# Nanobody edits against a plasmid-related protein

The target is a plasmid-related protein from Pseudomonadota.

Target sequence: MSATLTTLKERYSVLLTLAQLAEVLNRSPDGLRISLSSSQSDWADQINSTKVKIGRRVYFRTEGIARLIDEAFSAHDS

Starting nanobody binder, numbered sequentially along the chain: QVQLVESGGGVVQPGRSLRLSCAASGFTGLFNVMGWYRQAPGKQRELVASILSVGGETKYADSVKGRFTISRDNSKNTMYLQMNSLKPEDTAVYYCARGQLIIERGLGEYDYWGQGTQVTVSS

Computed backbone of the complex, before any changes:
């Protein structure tokens, strides 16, 4: 388990709400919602691939978000 | 108002140590990347080390691995670079940088830079 995943699970548990994901990504919740629904980009597809619907509520798997963060960090400055 | 302020540069003999500090103020958000870059005269600015605020994952340029250590104190909003076994080749202006976690363009798109601190290693 990566240090990123450990940290995020301790703070948010195994699922993130949109508001919690916005906090992680340093975005407004509304701005993030719009980007994820209207964007035709790889990152939006990757984020949306972590979605889980429970009833009418949408969540994002914390493990998936942590992996994306770790991959982005590995690639930056390369 | 956001700022990054470096300190700790100076003139030292080869084999000695320095510790650079980068104090960040005015920033919000929980998740970011910070890094140290350096630029020697006539050369391009290059990454020295970077650190992820979540979990503390680090990266180092090959030329400094084993000699330099990046660290961060989140309670003080300050990043450090411990530079051991300094060589004349380490002579440069050292800049701290901070970026938001923006996955769509890669983590570490650095939005803010300090003014730099000079490190000179000469015999």

All structures and outcomes here come from prediction rather than measurement.

1. Problem: Binder L52, in CDR2, rests against target I69 and F73. With L52V as the only difference from the starting reference, would predicted binding remain the same? Solution: Yes, roughly, and the reference stands. Valine gives up target I69 but keeps F73, while binder F31 reaches target T4 and I69, perhaps compensating.

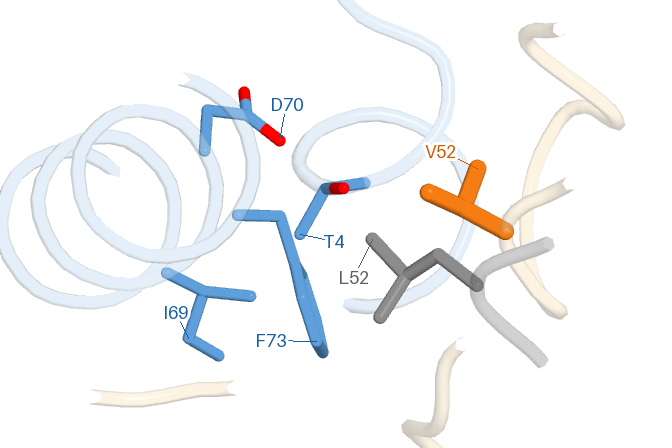
L52V beside target T4, I69, D70 and F73, with the old side chain gray, the new one orange and target residues blue. Here and below, any dashes link polar atoms that lie close in one sampled model; the text follows the consensus of the predictions, so the two can differ.

2. Problem: Binder L107, in CDR3, contacts target F73. Is predicted binding lower or higher after L107T? Solution: Neither; it is essentially the same, and the edit is not kept. The smaller, polar threonine makes no lasting contact, suggesting that this leucine contributes little.

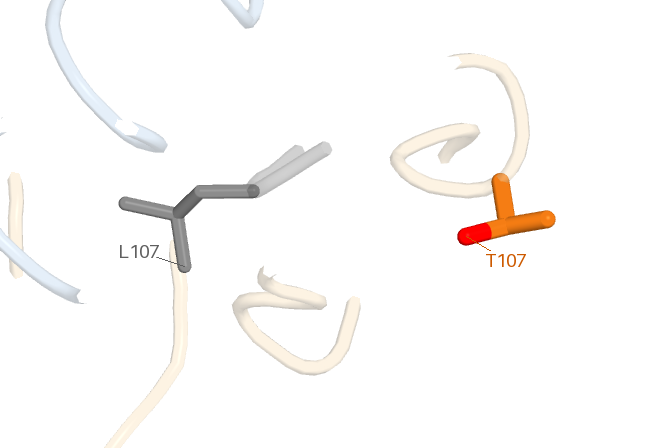
L107T, with the old binder laid onto the new pose and no target residue near enough to draw.

3. Problem: In the binder's CDR3, I103 touches target L25 and W43, and E104 also meets W43. Does I103Y with E104L favour predicted binding or disfavour it? Solution: Neither, it seems, so the reference is unchanged. Tyrosine retains only target W43, and binder L104 has no stable partner. Contact between aromatic rings may offset the losses.

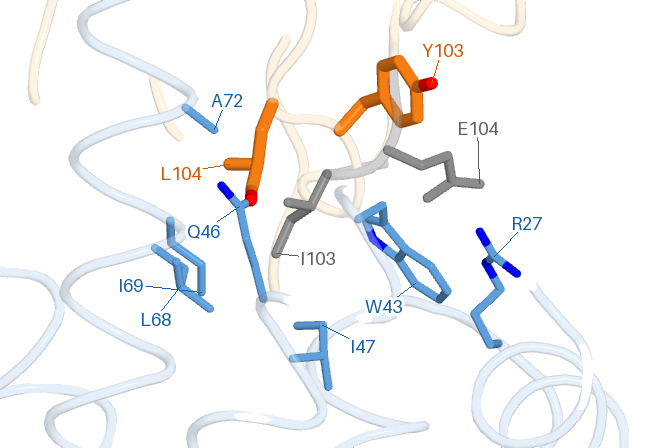
I103Y and E104L near target R27, W43, I47 and L68.

4. Problem: Binder G29, in CDR1, only grazes target N26. Would G29N likely compromise the binder's hold? Solution: Unlikely; the hold is predicted to tighten, and this becomes the reference. Asparagine lies against target N26, and binder S50 gains contact with target F73. A polar side chain plausibly suits this polar loop residue, offering surface that glycine lacks.

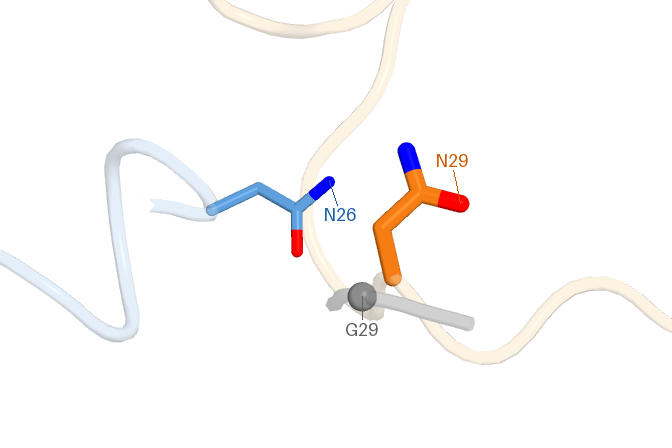
G29N beside target N26.

5. Problem: Binder F31, in CDR1, contacts target L8, Y12 and V24, while G108 in CDR3 skims target H76. Say whether F31L with G108V raises predicted binding. Solution: It does, greatly, and both edits enter the reference. Leucine settles among target V24, L25 and I69, and valine meets target H76. Binder L30 gains target V24, and binder S50 and K59 form hydrogen bonds to target H76 and S78 respectively, although some other contacts lapse. Better nonpolar fit may explain the gain, but neither edit can be credited alone.

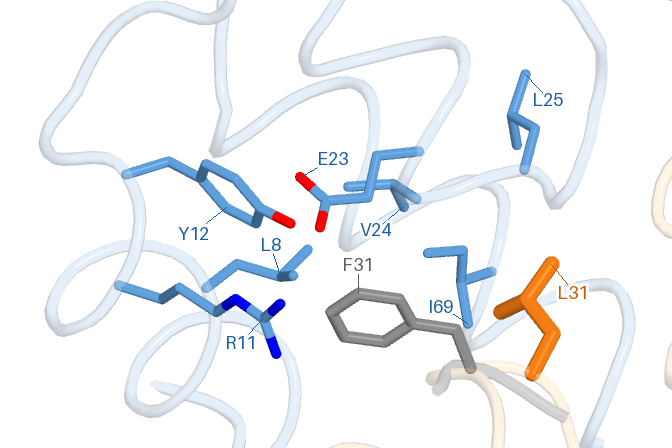
F31L among target L8, Y12, V24, L25 and I69.

6. Problem: In the binder's CDR1, L31 touches target V24, L25 and I69, and V33 touches target F73. If L31Y and V33F were the only differences from the reference, would binding remain the same? Solution: No, it is predicted to fall sharply, and both are dropped. Tyrosine loses target L25, phenylalanine trades target F73 for H76, and binder I103 shifts from target L68 and I69 to L25. Either ring, or both, may be too bulky.

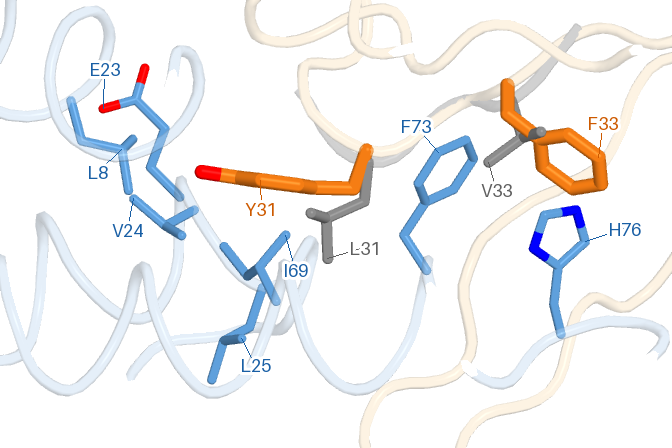
L31Y and V33F with target V24, L25, I69, F73 and H76.

7. Problem: Binder L52 now contacts only target F73. Is predicted binding lower or higher after L52Y? Solution: Much lower, so leucine stays. Tyrosine reaches target T4, I69 and F73, but binder L31 loses target I69, and binder V54 loses target T4 and L8. Since valine is tolerated in step 1, the likely trouble is a large ring displacing its neighbours.

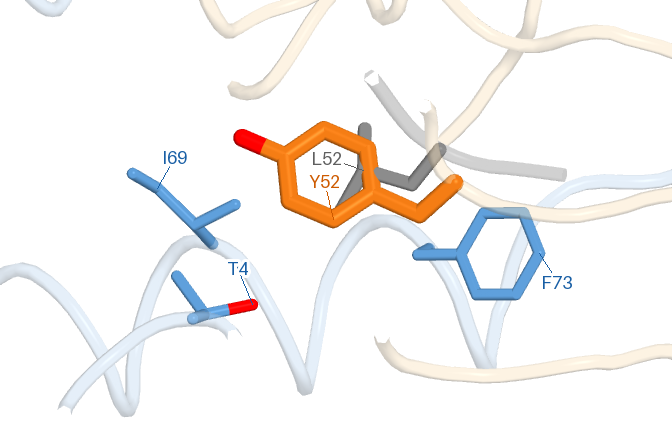
L52Y beside target T4, I69 and F73.

8. Problem: Binder L52 leans on target F73, and G106 in CDR3 shares a backbone-to-backbone hydrogen bond with target H76. Does L52P with G106S favour predicted binding or disfavour it? Solution: It strongly disfavours it, and the reference stands. Proline still touches target F73, while serine contacts target A72 and A75 without the hydrogen bond. Proline's rigidity or the loss of glycine's flexibility could distort a loop; this step cannot separate the two.

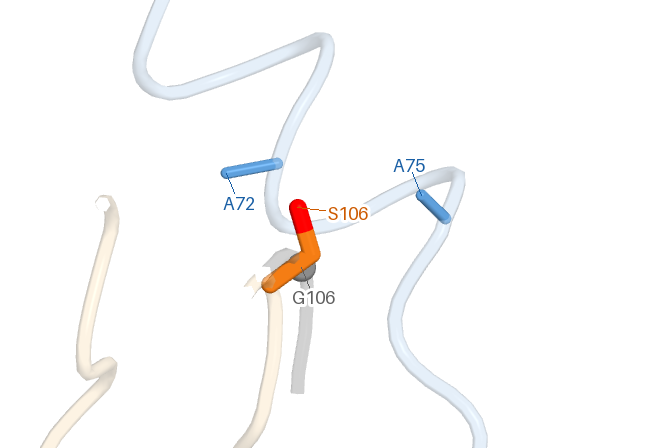
G106S beside target A72 and A75.

9. Problem: Binder Q100, in CDR3, lightly brushes target N26. Would Q100N likely compromise the hold? Solution: Unlikely; the modelled hold stays about the same, and glutamine is retained. The shorter amide has no steady contact, which suggests that little is at stake here.

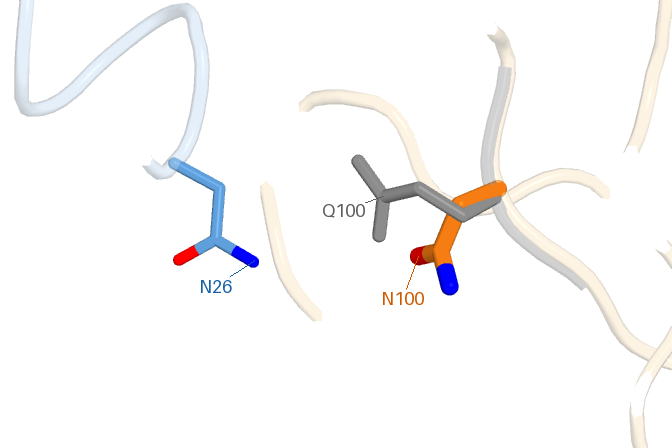
Q100N near target N26.

10. Problem: Binder I51, in CDR2, scarcely reaches target F73, and binder V108 rests on target H76. Say whether I51L with V108Y raises predicted binding. Solution: It doesn't; it lowers it greatly, and neither is kept. Leucine remains marginal. Tyrosine contacts target F73 and H76 and hydrogen-bonds to the F73 backbone, but binder S50 loses both its contact with that phenylalanine and its bond to that histidine. The ring may disturb an arrangement worth more than the contacts gained.

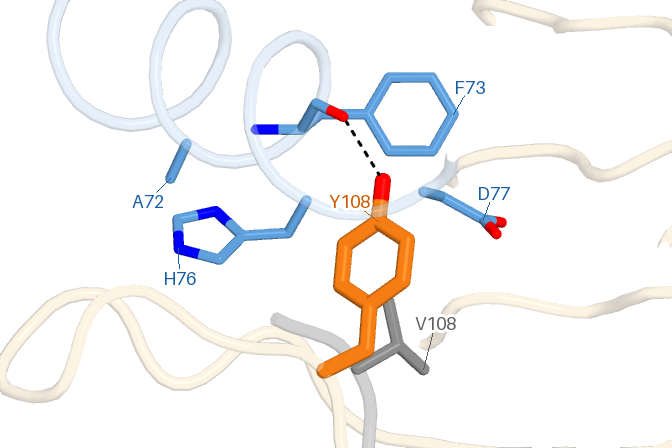
V108Y with target A72, F73, H76 and D77.

11. Problem: Binder L30, in CDR1, touches target V24, and binder I103 now sits against target L68, I69 and A72. With only L30V and I103L applied, would binding remain the same? Solution: No, it is expected to decrease, so the reference stands. Valine keeps target V24, but leucine loses target A72, and the hydrogen bonds from binder K59 to target S78 and binder G106 to target H76 disappear. Side-chain shape may matter even when nonpolar character is preserved.

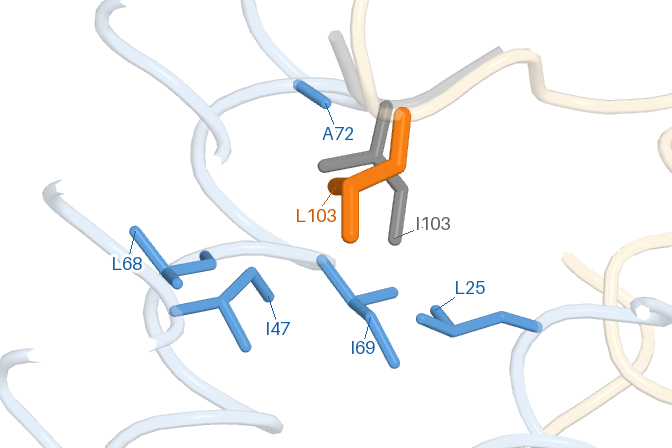
I103L among target L25, I47, L68, I69 and A72.

12. Problem: In the binder's CDR2, L52 contacts target F73, which T58 only grazes. Is predicted binding lower or higher after L52Y with T58V? Solution: Far lower, and both are discarded. Valine stays peripheral, while tyrosine again meets target T4, I69 and F73 as binder V54 loses target T4 and L8. Step 7 suggests that tyrosine suffices to explain the drop.

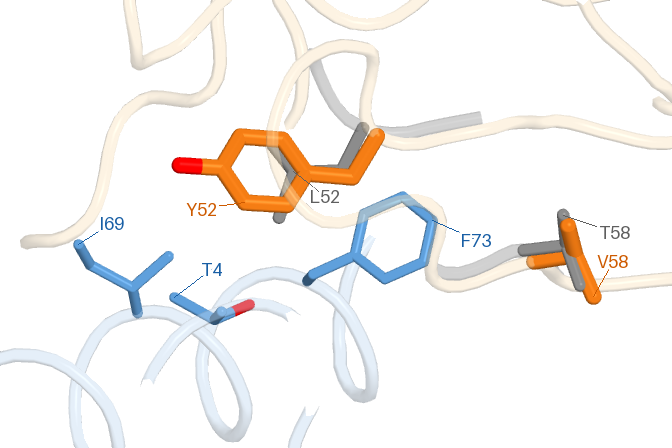
L52Y and T58V near target T4, I69 and F73.

13. Problem: In CDR2, binder E57 touches target F73. Binder K59 lies along target F73 and H76, hydrogen-bonding to S78 and the backbone of S74 and H76. Does E57V with K59T favour predicted binding or disfavour it? Solution: It disfavours it, leaving the reference unchanged. Both new residues contact target F73, but the lysine's hydrogen bonds vanish. Threonine is probably too short to replace them, though the valine could share responsibility.

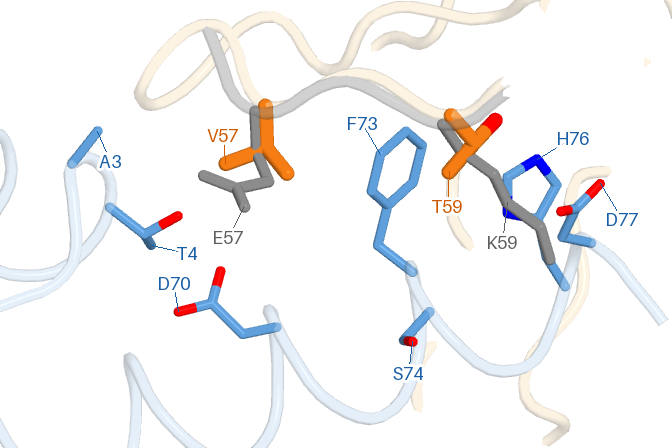
K59T and E57V with target D70, F73, S74 and H76.

14. Problem: Binder L31 contacts target V24, L25 and I69, while G55 in CDR2 skims target A3, T4 and T7. Would L31M with G55L likely compromise the hold? Solution: Unlikely; the computed hold tightens, and both edits join the reference. Methionine keeps target L25 and I69. The new leucine covers target T4, T7, L8 and I69, and its backbone hydrogen-bonds to T7, as binder V54 withdraws from the target's first helix. Filling this patch plausibly helps, but methionine's share is unknown.

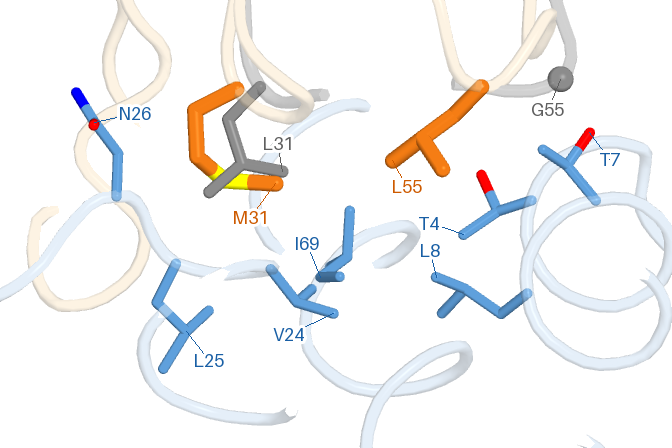
G55L and L31M among target T4, T7, L8, L25 and I69.

15. Problem: Binder V33 touches target F73, and binder L55 covers target T4, T7, L8 and I69. Say whether V33W with L55N raises predicted binding. Solution: It doesn't; it lowers it severely, and the reference stands. The binder cannot be placed reliably, so contacts offer no explanation. On chemical grounds, tryptophan may crowd the interface, and asparagine may suit a largely nonpolar patch poorly.

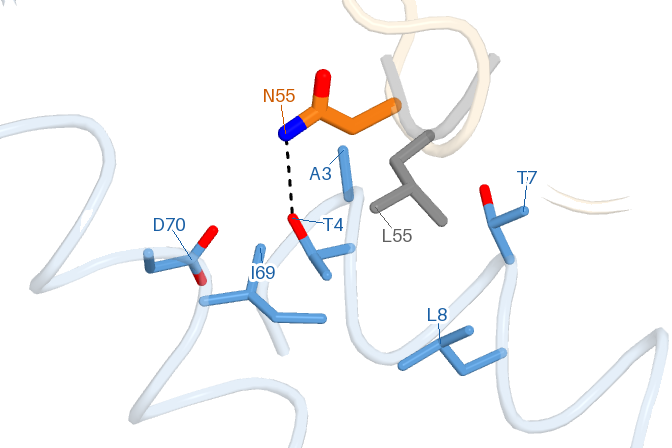
L55N with target T4, T7, L8 and I69.

16. Problem: Binder V54, in CDR2, now only brushes target T7 and R11. If V54D were the sole difference, would predicted binding remain the same? Solution: Yes, approximately, and valine is kept. Aspartate is just as loosely associated with those residues, so its negative charge apparently gains little from the nearby arginine.

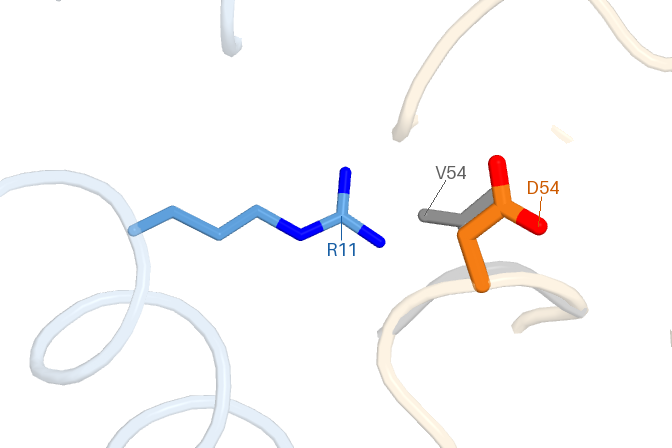
V54D near target R11.

The best design is the reference from step 14, carrying G29N, F31M, G55L and G108V. It is predicted to bind far better than the start, with a confidently modelled interface.

Final sequence: QVQLVESGGGVVQPGRSLRLSCAASGFTNLMNVMGWYRQAPGKQRELVASILSVLGETKYADSVKGRFTISRDNSKNTMYLQMNSLKPEDTAVYYCARGQLIIERGLVEYDYWGQGTQVTVSS

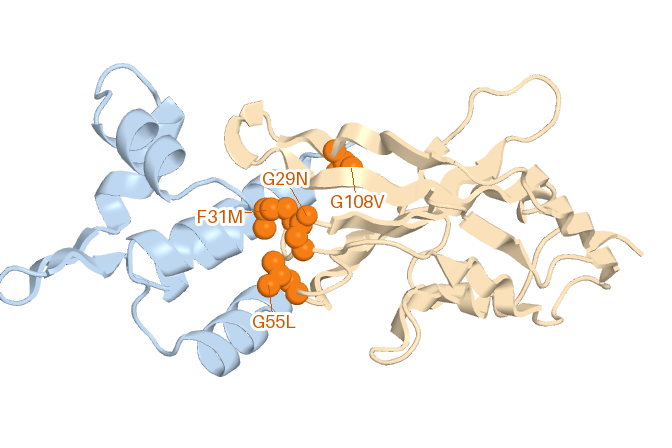
The final complex, with the target pale blue, the binder pale orange and side chains that differ from the start as orange spheres.

The predictions favour a binder that covers the target's nonpolar helical surface with medium-sized side chains: M31 against target L25 and I69, L55 against target T4, T7, L8 and I69, and I103 against target L25, W43 and A72. Aliphatic binder residues V33, L52 and L101 surround target F73, and binder V108 meets target H76.

Polar groups suit the target's loops. Binder N29 meets target N26, while binder Y37, S50, the long K59 and the G106 backbone supply hydrogen bonds along the target's tail, from H76 to S78. Binder positions 54, 100 and 107 tolerate the edits tried.

The predictions most clearly disfavour tyrosine at binder position 52. With less certainty, because the edits come in pairs, they also argue against aromatic rings at 31, 33 and 108, proline at 52, asparagine at 55, shortening K59, replacing G106, and combining L30V with I103L.